Scientist: The target is a DUF2815 family protein, and the binder is a helical minibinder.

Target sequence: MKQFSGFEAKKSAGARELLPAGGYVAKILNAEEVSYDWGNVLLISFDILEGQYKDFFAKDYKEQDREDKKWRGTYRLSEPKDDGSEKDGWTKRAFGNAVWSIEASNPGYHWDWDETKLKGKLVGVLFRNREWEMNGNTGWTTECCALTDVDDIRQGKYRQPKDKPLKVTSAAENSFAQINEDSGELPF

Starting binder: MESLRERRLRIYREYMIGFLIYVGGNYMNFLAGKGKEVVESYISELEKEDPEAAEFFRENFDFFYEAAKKFIFREQKEDAEYFLN

Backbone model:
């Protein structure tokens, strides 16, 4: 094969290092309520506190070659609507587990509905693999999908969350059937 | 002869699965508050291949956006089930 000019074996500008799927001890840097058009979340920002990947997100942030840098150590915890729906049950359950994880990780701390007090608190963070698709391209990334007790992380006593590949036809079919049942009369 | 309603239902059945798969592949953008942009992006791609279907999606945008939200956020239920086990 003939060598071409300008060759350099390097990682492309679009490929970034990812925090591998697994459990990590993290320190909360900020927590704030964010309103999206689909709902409200408690946006928890953090960095990795200890181990091989200490300060991973600070390093990731500094290495971004863009003007609009993004802090990628985040967990979006959906706020329950408190409306008595079925969705209400599982959003309350997830919120309760997140709060429990933070309380368990910080002896003497008690959740009092003031998210500004989360700054500086420790928590275990669980990262999973997620497949994405954009404009005909696919790839894998990692994301924080759950919180847990820091002691569970340090002892290796946690269950790794399942990978999230692209939704398959059967998953879309099940959701389609549910949408038809929930909507009753279609608007067309 | 196919009525207008029959044509709309045929388009709905033909494209809904592909739409939901597309939305799921854009999960992170959806969760980051760009959910309507994800739906608009699908419509723009669909318009290149089937302008009538794209117009149908556009005319019923709120329905499809609500459907996308339901599809995306069933993972919240799955994530909550993690805590039960």
């Amino acid at each position: 094969m003939k060598q071409f000019s300008g060759f350099e074996a390097k990682k492309s500008a679009g490929a970034r290092e990812l925090l591998p799927a697994g459990g990590y001890v993290a320190k909360i840097l900020n927590a704030e309520e964010v309103s999206y058009d689909w709902g409200n979340v408690l946006l928890i920002s953090f960095d990795i506190l200890e181990g091989q990947y200490k300060d991973f997100f600070a390093k990731d942030y500094k290495e971004q070659d863009r003007e609009d840098k993004k802090w990628r150590g985040t967990y979006r915890l959906s706020e329950p609507k408190d409306d008595g729906s079925e969705k209400d049950g599982w959003t309350k359950r997830a919120f309760g587990n997140a709060v429990w994880s933070i309380e368990a990780s910080n002896p003497g701390y008690h959740w009092d509905w003031d998210e500004t007090k989360l700054k500086g608190k420790l928590v275990g963070v669980l990262f999973r693999n997620r497949e994405w698709e954009m404009n005909g391209n696919t790839g894998w990334t990692t994301e924080c999908c759950a919180l847990t007790d820091v002691d569970d992380i340090r002892q290796g006593k946690y269950r790794q969350p399942k990978d999230k590949p692209l939704k398959v036809t059967s998953a879309a079919e099940n959701s389609f059937a549910q949408i038809n049942e929930d909507s009753g009369e279609l608007p067309f | 002869m196919e009525s207008l309603r029959e044509r709309r239902l045929r388009i709905y059945r033909e494209y809904m699965i592909g739409f939901l798969i597309y939305v799921g592949g854009n999960y992170m953008n959806f969760l980051a508050g760009k959910g309507k942009e994800v739906v608009e992006s699908y419509i723009s791609e669909l318009e290149k291949e089937d302008p009538e279907a794209a117009e149908f999606f556009r005319e019923n945008f709120d329905f499809f956006y609500e459907a996308a939200k339901k599809f995306i956020f069933r993972e919240q239920k799955e994530d909550a089930e993690y805590f039960l086990n």

Where does the binder sit?

Colleague: Across the target's strands around Arg128 and Arg130, its helix bearing Trp90, and its tail ending at Phe188. All structures and outcomes here are computed, not measured.

Scientist: True or false: mutating the binder's tyrosine 27 to lysine and arginine 74 to histidine would favor binding.

Colleague: False; predicted binding weakens, so the starting design remains the parent. Tyr27 rests against target Arg130, where lysine might be repelled, while Arg74 only grazes the target's tail. The variant has no reliable pose to check that against.

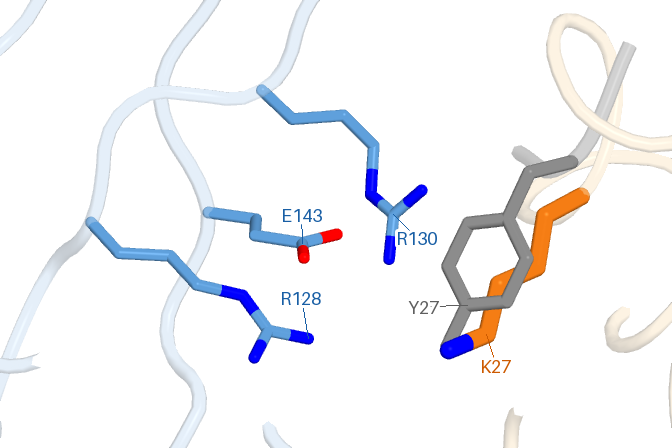
Tyrosine 27 to lysine near target Arg128, Arg130 and Glu143, with the old side chain gray, the new orange and target residues blue. Throughout, dashed lines are the polar contacts of just the one model drawn; only those that persist from model to model count as bonds in the text.

Scientist: Suppose we change glycine 25 to serine and asparagine 60 to tyrosine. What happens?

Colleague: Binding likely improves, and this becomes the parent. Ser25 still hydrogen-bonds to target Glu133's backbone and adds packing against Trp132. Tyr60 covers target Pro187 as well as Phe188, which asparagine already touched. Either could supply the gain.

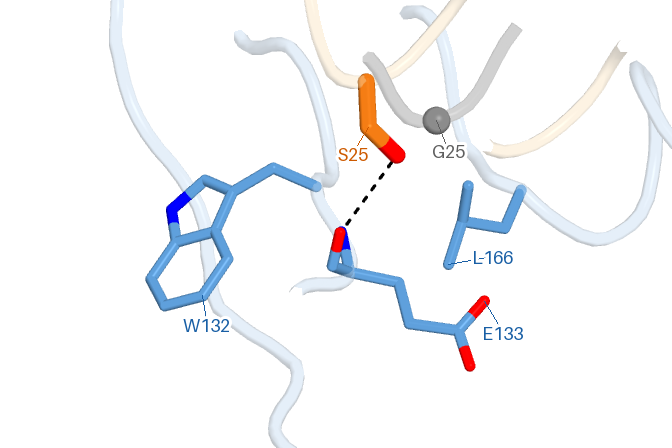
Glycine 25 to serine near target Trp132, Glu133 and Leu166.

Scientist: Which direction does binding move with alanine 32 to valine and glutamate 75 to alanine?

Colleague: Downward in the prediction, so we keep the parent. Ala32 only skims the target, but Glu75 forms salt bridges with target Arg130 and Lys164, which alanine cannot make. That is a plausible cost, though the pose is uncertain and valine may contribute.

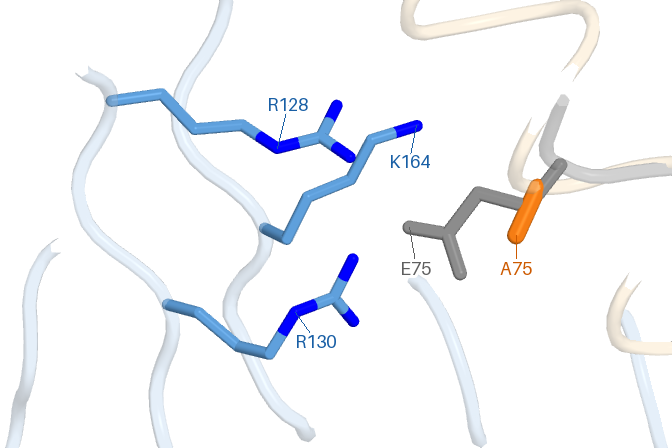
Glutamate 75 to alanine, overlaid on the parent's pose, near target Arg128, Arg130 and Lys164.

Scientist: Does alanine 32 to glutamine weaken or strengthen the association?

Colleague: It is predicted to weaken it, and is dropped. Both residues just brush target Tyr36 and Arg76, while binder Ser25, Met28 and Glu75 lose packing. A larger side chain here may disturb the fit elsewhere.

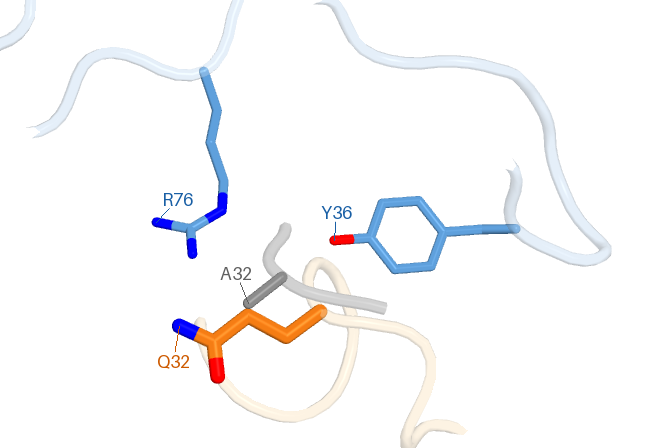
Alanine 32 to glutamine near target Tyr36 and Arg76.

Scientist: Tell me plainly whether lysine 70 to leucine with arginine 74 to glutamate helps or harms.

Colleague: It harms predicted binding badly, so the parent stands. Both original residues, on the binder's third helix, lie only loosely against target Phe176. The variant finds no dependable pose, and such faint contacts don't explain the loss.

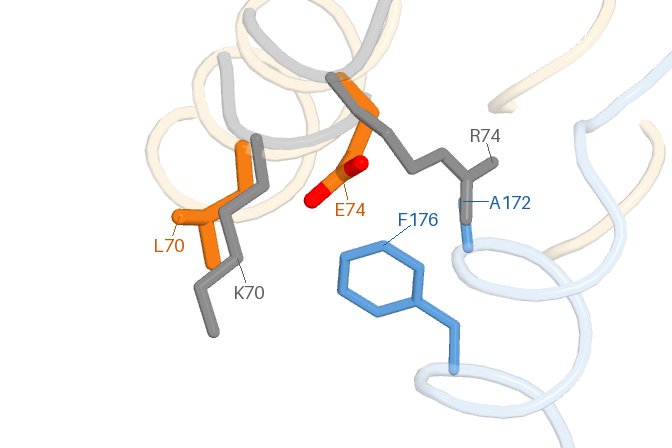
Lysine 70 to leucine and arginine 74 to glutamate near target Ala172 and Phe176.

Scientist: Is the variant with arginine 74 to glutamate and phenylalanine 83 to leucine a better binder than the parent?

Colleague: No, it is predicted to be far poorer, with no trustworthy pose, and is discarded. Phe83 nestles against target Leu126, Cys145, Ala146 and Pro161, a pocket leucine might underfill. But Glu74 appears in the previous variant too, so it could be responsible.

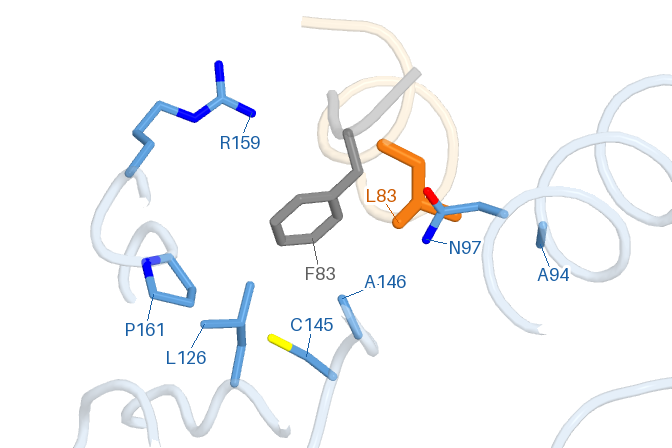
Phenylalanine 83 to leucine near target Leu126, Cys145, Ala146 and Pro161.

Scientist: True or false: arginine 5 to isoleucine with leucine 31 to valine would favor binding.

Colleague: False; predicted binding is about the same, and the parent stays. Ile5 gives up arginine's packing against target Phe188, and valine, like leucine, hardly reaches target Trp38 and Arg76. Neither original side chain seems essential.

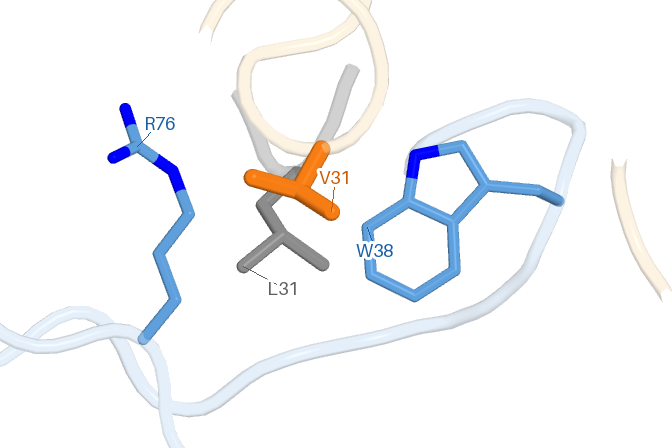
Leucine 31 to valine near target Trp38 and Arg76.

Scientist: What if we introduce phenylalanine 56 to tyrosine and tyrosine 82 to serine?

Colleague: Binding would probably weaken, so neither is kept. Phe56 touches target Phe188, while Tyr82 lies along target Arg159 and Lys162 and hydrogen-bonds to Gln160's backbone. Serine is probably too short to replace it, but without a reliable pose, blame stays unassigned.

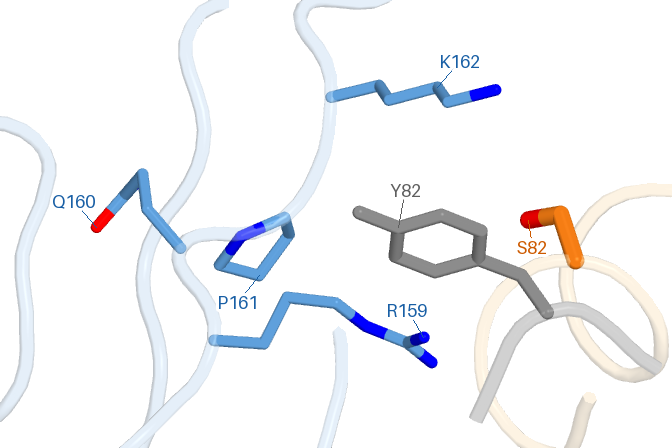
Tyrosine 82 to serine near target Arg159, Gln160, Pro161 and Lys162.

Scientist: Which way does lysine 36 to arginine move binding?

Colleague: Downward, by prediction, so we retain lysine. On the binder's second helix, arginine turns a glancing contact with target Asp37 into a salt bridge, while binder Glu75 loses packing against target Lys164. The contacts don't clearly explain this; a new salt bridge guarantees nothing.

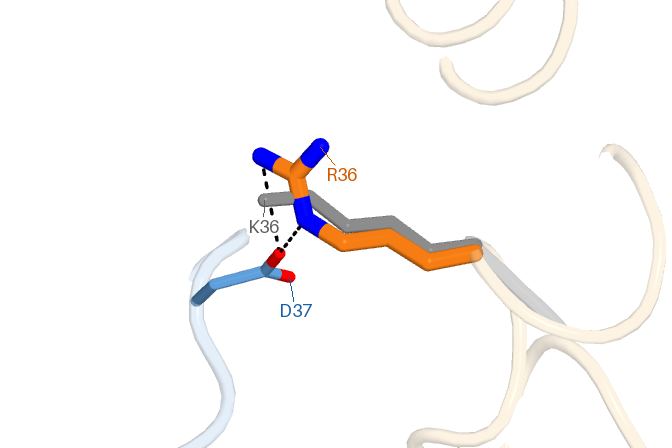
Lysine 36 to arginine near target Asp37.

Scientist: Do tyrosine 27 to tryptophan and leucine 31 to tryptophan strengthen or weaken the association?

Colleague: They weaken it sharply in the model, and the parent holds. Tyr27 leans on target Arg130, and Leu31 sits near target Trp38 and Arg76. Two bulky indoles may crowd these strands, although no convincing pose emerges to show it.

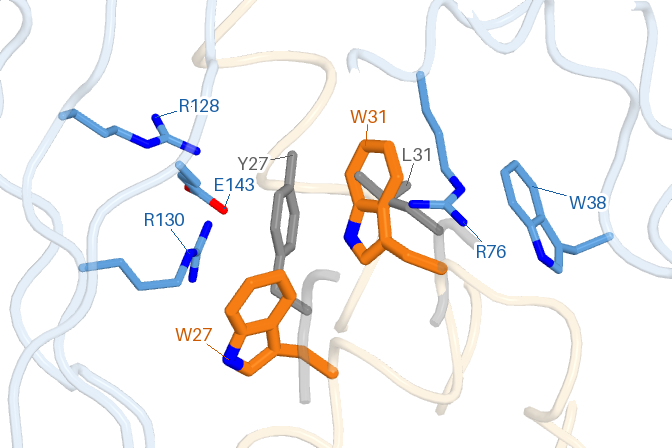
Tyrosine 27 to tryptophan and leucine 31 to tryptophan near target Trp38, Arg76 and Arg130.

Scientist: Does alanine 80 to valine help or harm?

Colleague: It helps predicted binding and joins the parent. Alanine scarcely reaches target Trp90 and Ala94; valine packs against both, and binder Leu84 gains a backbone hydrogen bond to target Arg93. Filling this hydrophobic gap apparently outweighs polar contacts lost by binder Glu75 and Gln76.

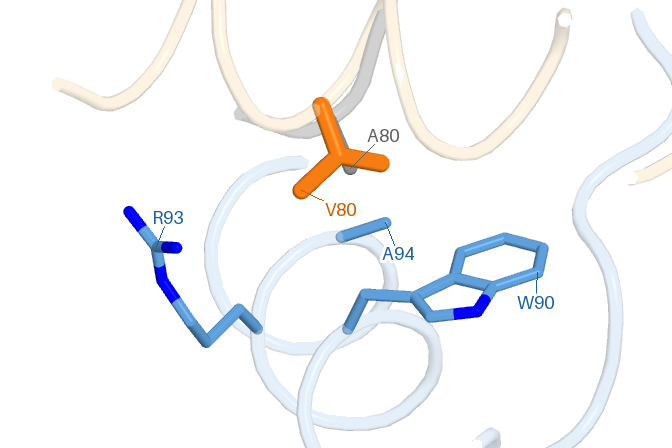
Alanine 80 to valine near target Trp90, Arg93 and Ala94.

Scientist: Does glycine 33 to threonine give a better binder?

Colleague: No, a far poorer one by prediction, so glycine stays. It sits in a binder loop, skimming target Tyr36. Threonine makes no lasting contact, and binder Met16 and Phe63 lose packing against the target's tail. The loop may need a backbone shape that glycine adopts more easily.

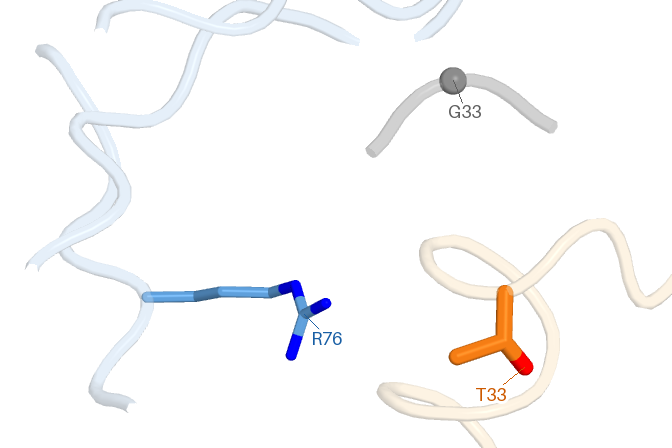
Glycine 33 to threonine near target Arg76, with the parent overlaid on the variant's pose.

Scientist: True or false: tyrosine 12 to histidine with alanine 32 to methionine would favor binding.

Colleague: False; it is predicted to disfavor binding strongly, and we keep the parent. His12 loses tyrosine's hydrogen bond to target Asn180 and its packing against Leu186 and Phe188. Met32 now presses on target Tyr36, Trp38 and Arg76, but the binder shifts. Either mutation could be responsible.

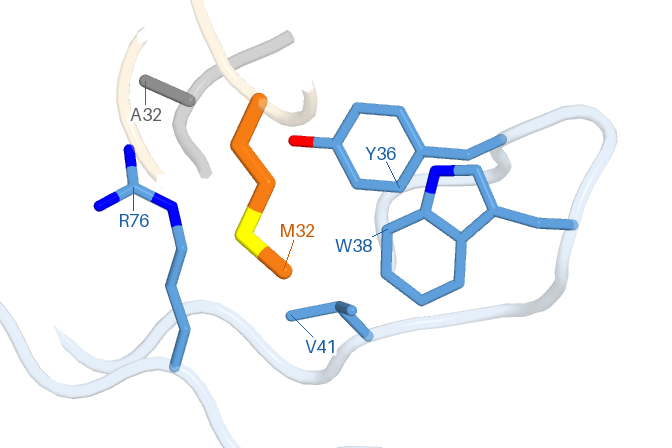
Alanine 32 to methionine near target Tyr36, Trp38, Val41 and Arg76.

Scientist: Suppose we change leucine 31 to arginine and phenylalanine 73 to glutamate. What happens?

Colleague: Binding likely improves, making this the parent. Where leucine hardly reached, Arg31 packs against target Trp38 and Arg76 and hydrogen-bonds to Ser78 and Arg76's backbone. Position 73 trades target Trp38 for packing against Trp90 and a salt bridge with Lys87. Both look useful, but their shares are unknown.

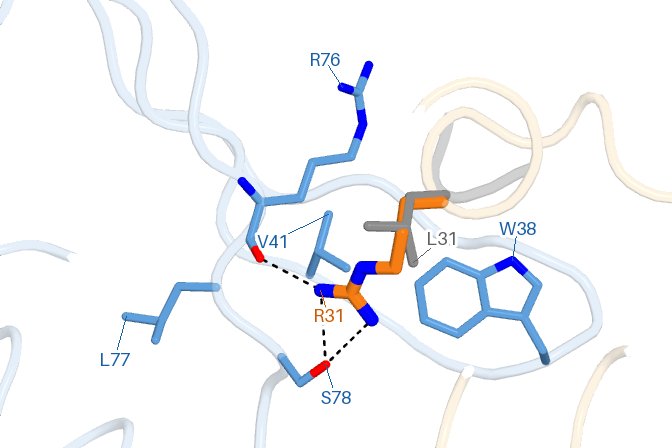
Leucine 31 to arginine near target Trp38, Arg76 and Ser78.

Scientist: Which direction does binding move with tyrosine 12 to leucine?

Colleague: Nowhere; the prediction stays about flat, so tyrosine remains. Leucine loses target Leu186 but keeps Phe188, while binder Met16 gains target Ile179. Hydrophobic contact may suffice here without a ring.

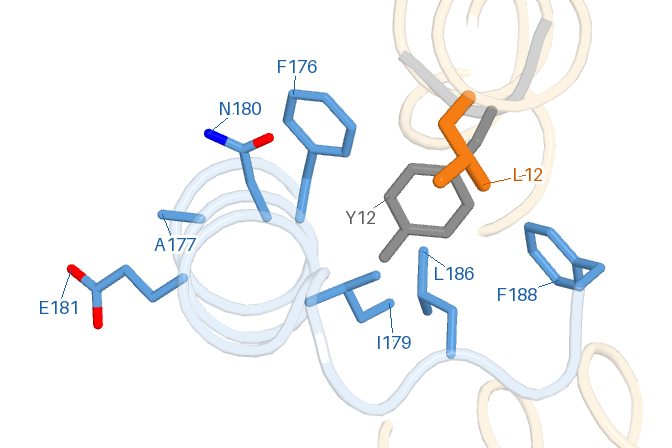
Tyrosine 12 to leucine near target Phe176, Asn180, Leu186 and Phe188.

Scientist: Do phenylalanine 63 to tyrosine and arginine 74 to leucine weaken or strengthen the association?

Colleague: They are predicted to weaken it, and are dropped. Tyr63 keeps phenylalanine's contacts with target Leu186, Pro187 and Phe188. Leu74 packs against target Ser175 and Gln178, where arginine had no stable partner. These contacts don't explain the decline.

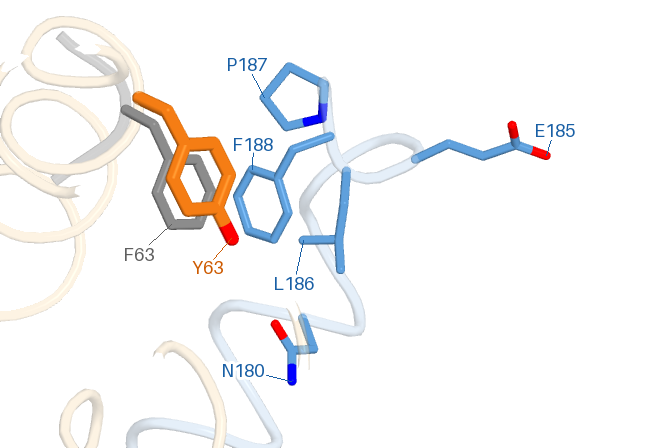
Phenylalanine 63 to tyrosine near target Leu186, Pro187 and Phe188.

Scientist: Which design comes out best?

Colleague: The one carrying Ser25, Arg31, Tyr60, Glu73 and Val80. It is predicted to bind far better than the start, with a confidently modelled interface.

Final binder: MESLRERRLRIYREYMIGFLIYVGSNYMNFRAGKGKEVVESYISELEKEDPEAAEFFREYFDFFYEAAKKFIEREQKEDVEYFLN

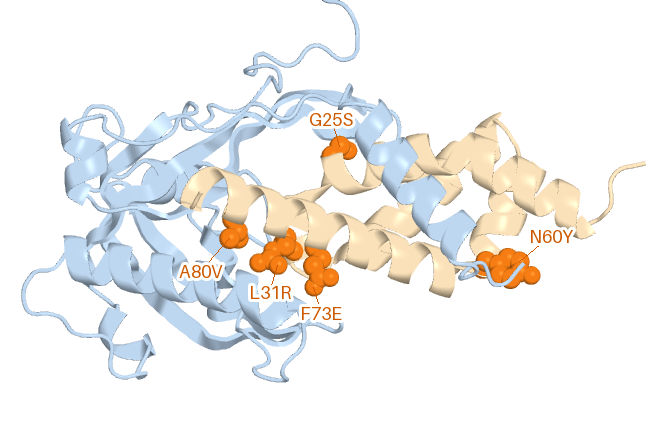
The whole final complex, target pale blue and binder pale orange, with mutated side chains as orange spheres.

Scientist: What does this target want from a binder?

Colleague: The predictions favor hydrophobic cover for the target's Leu186 to Phe188, from binder positions 12, 56, 60 and 63, and a compact hydrophobic residue at 80 against target Trp90. Binder acids at 73, 75 and 79 meet target Lys87, Arg130 and Arg128. Binder Ser25 and Arg31 hydrogen-bond to the target's strands, and aromatics at 27, 82 and 83 pack against its strands and nearby loop. Of the gains, only Val80 is isolated.

The predictions argue against enlarging binder Ala32, replacing Gly33 with threonine, or putting arginine at 36. Replacing Arg74, shrinking Tyr82 or Phe83, and placing tryptophans at 27 and 31 also look risky, though that evidence comes only from paired mutations.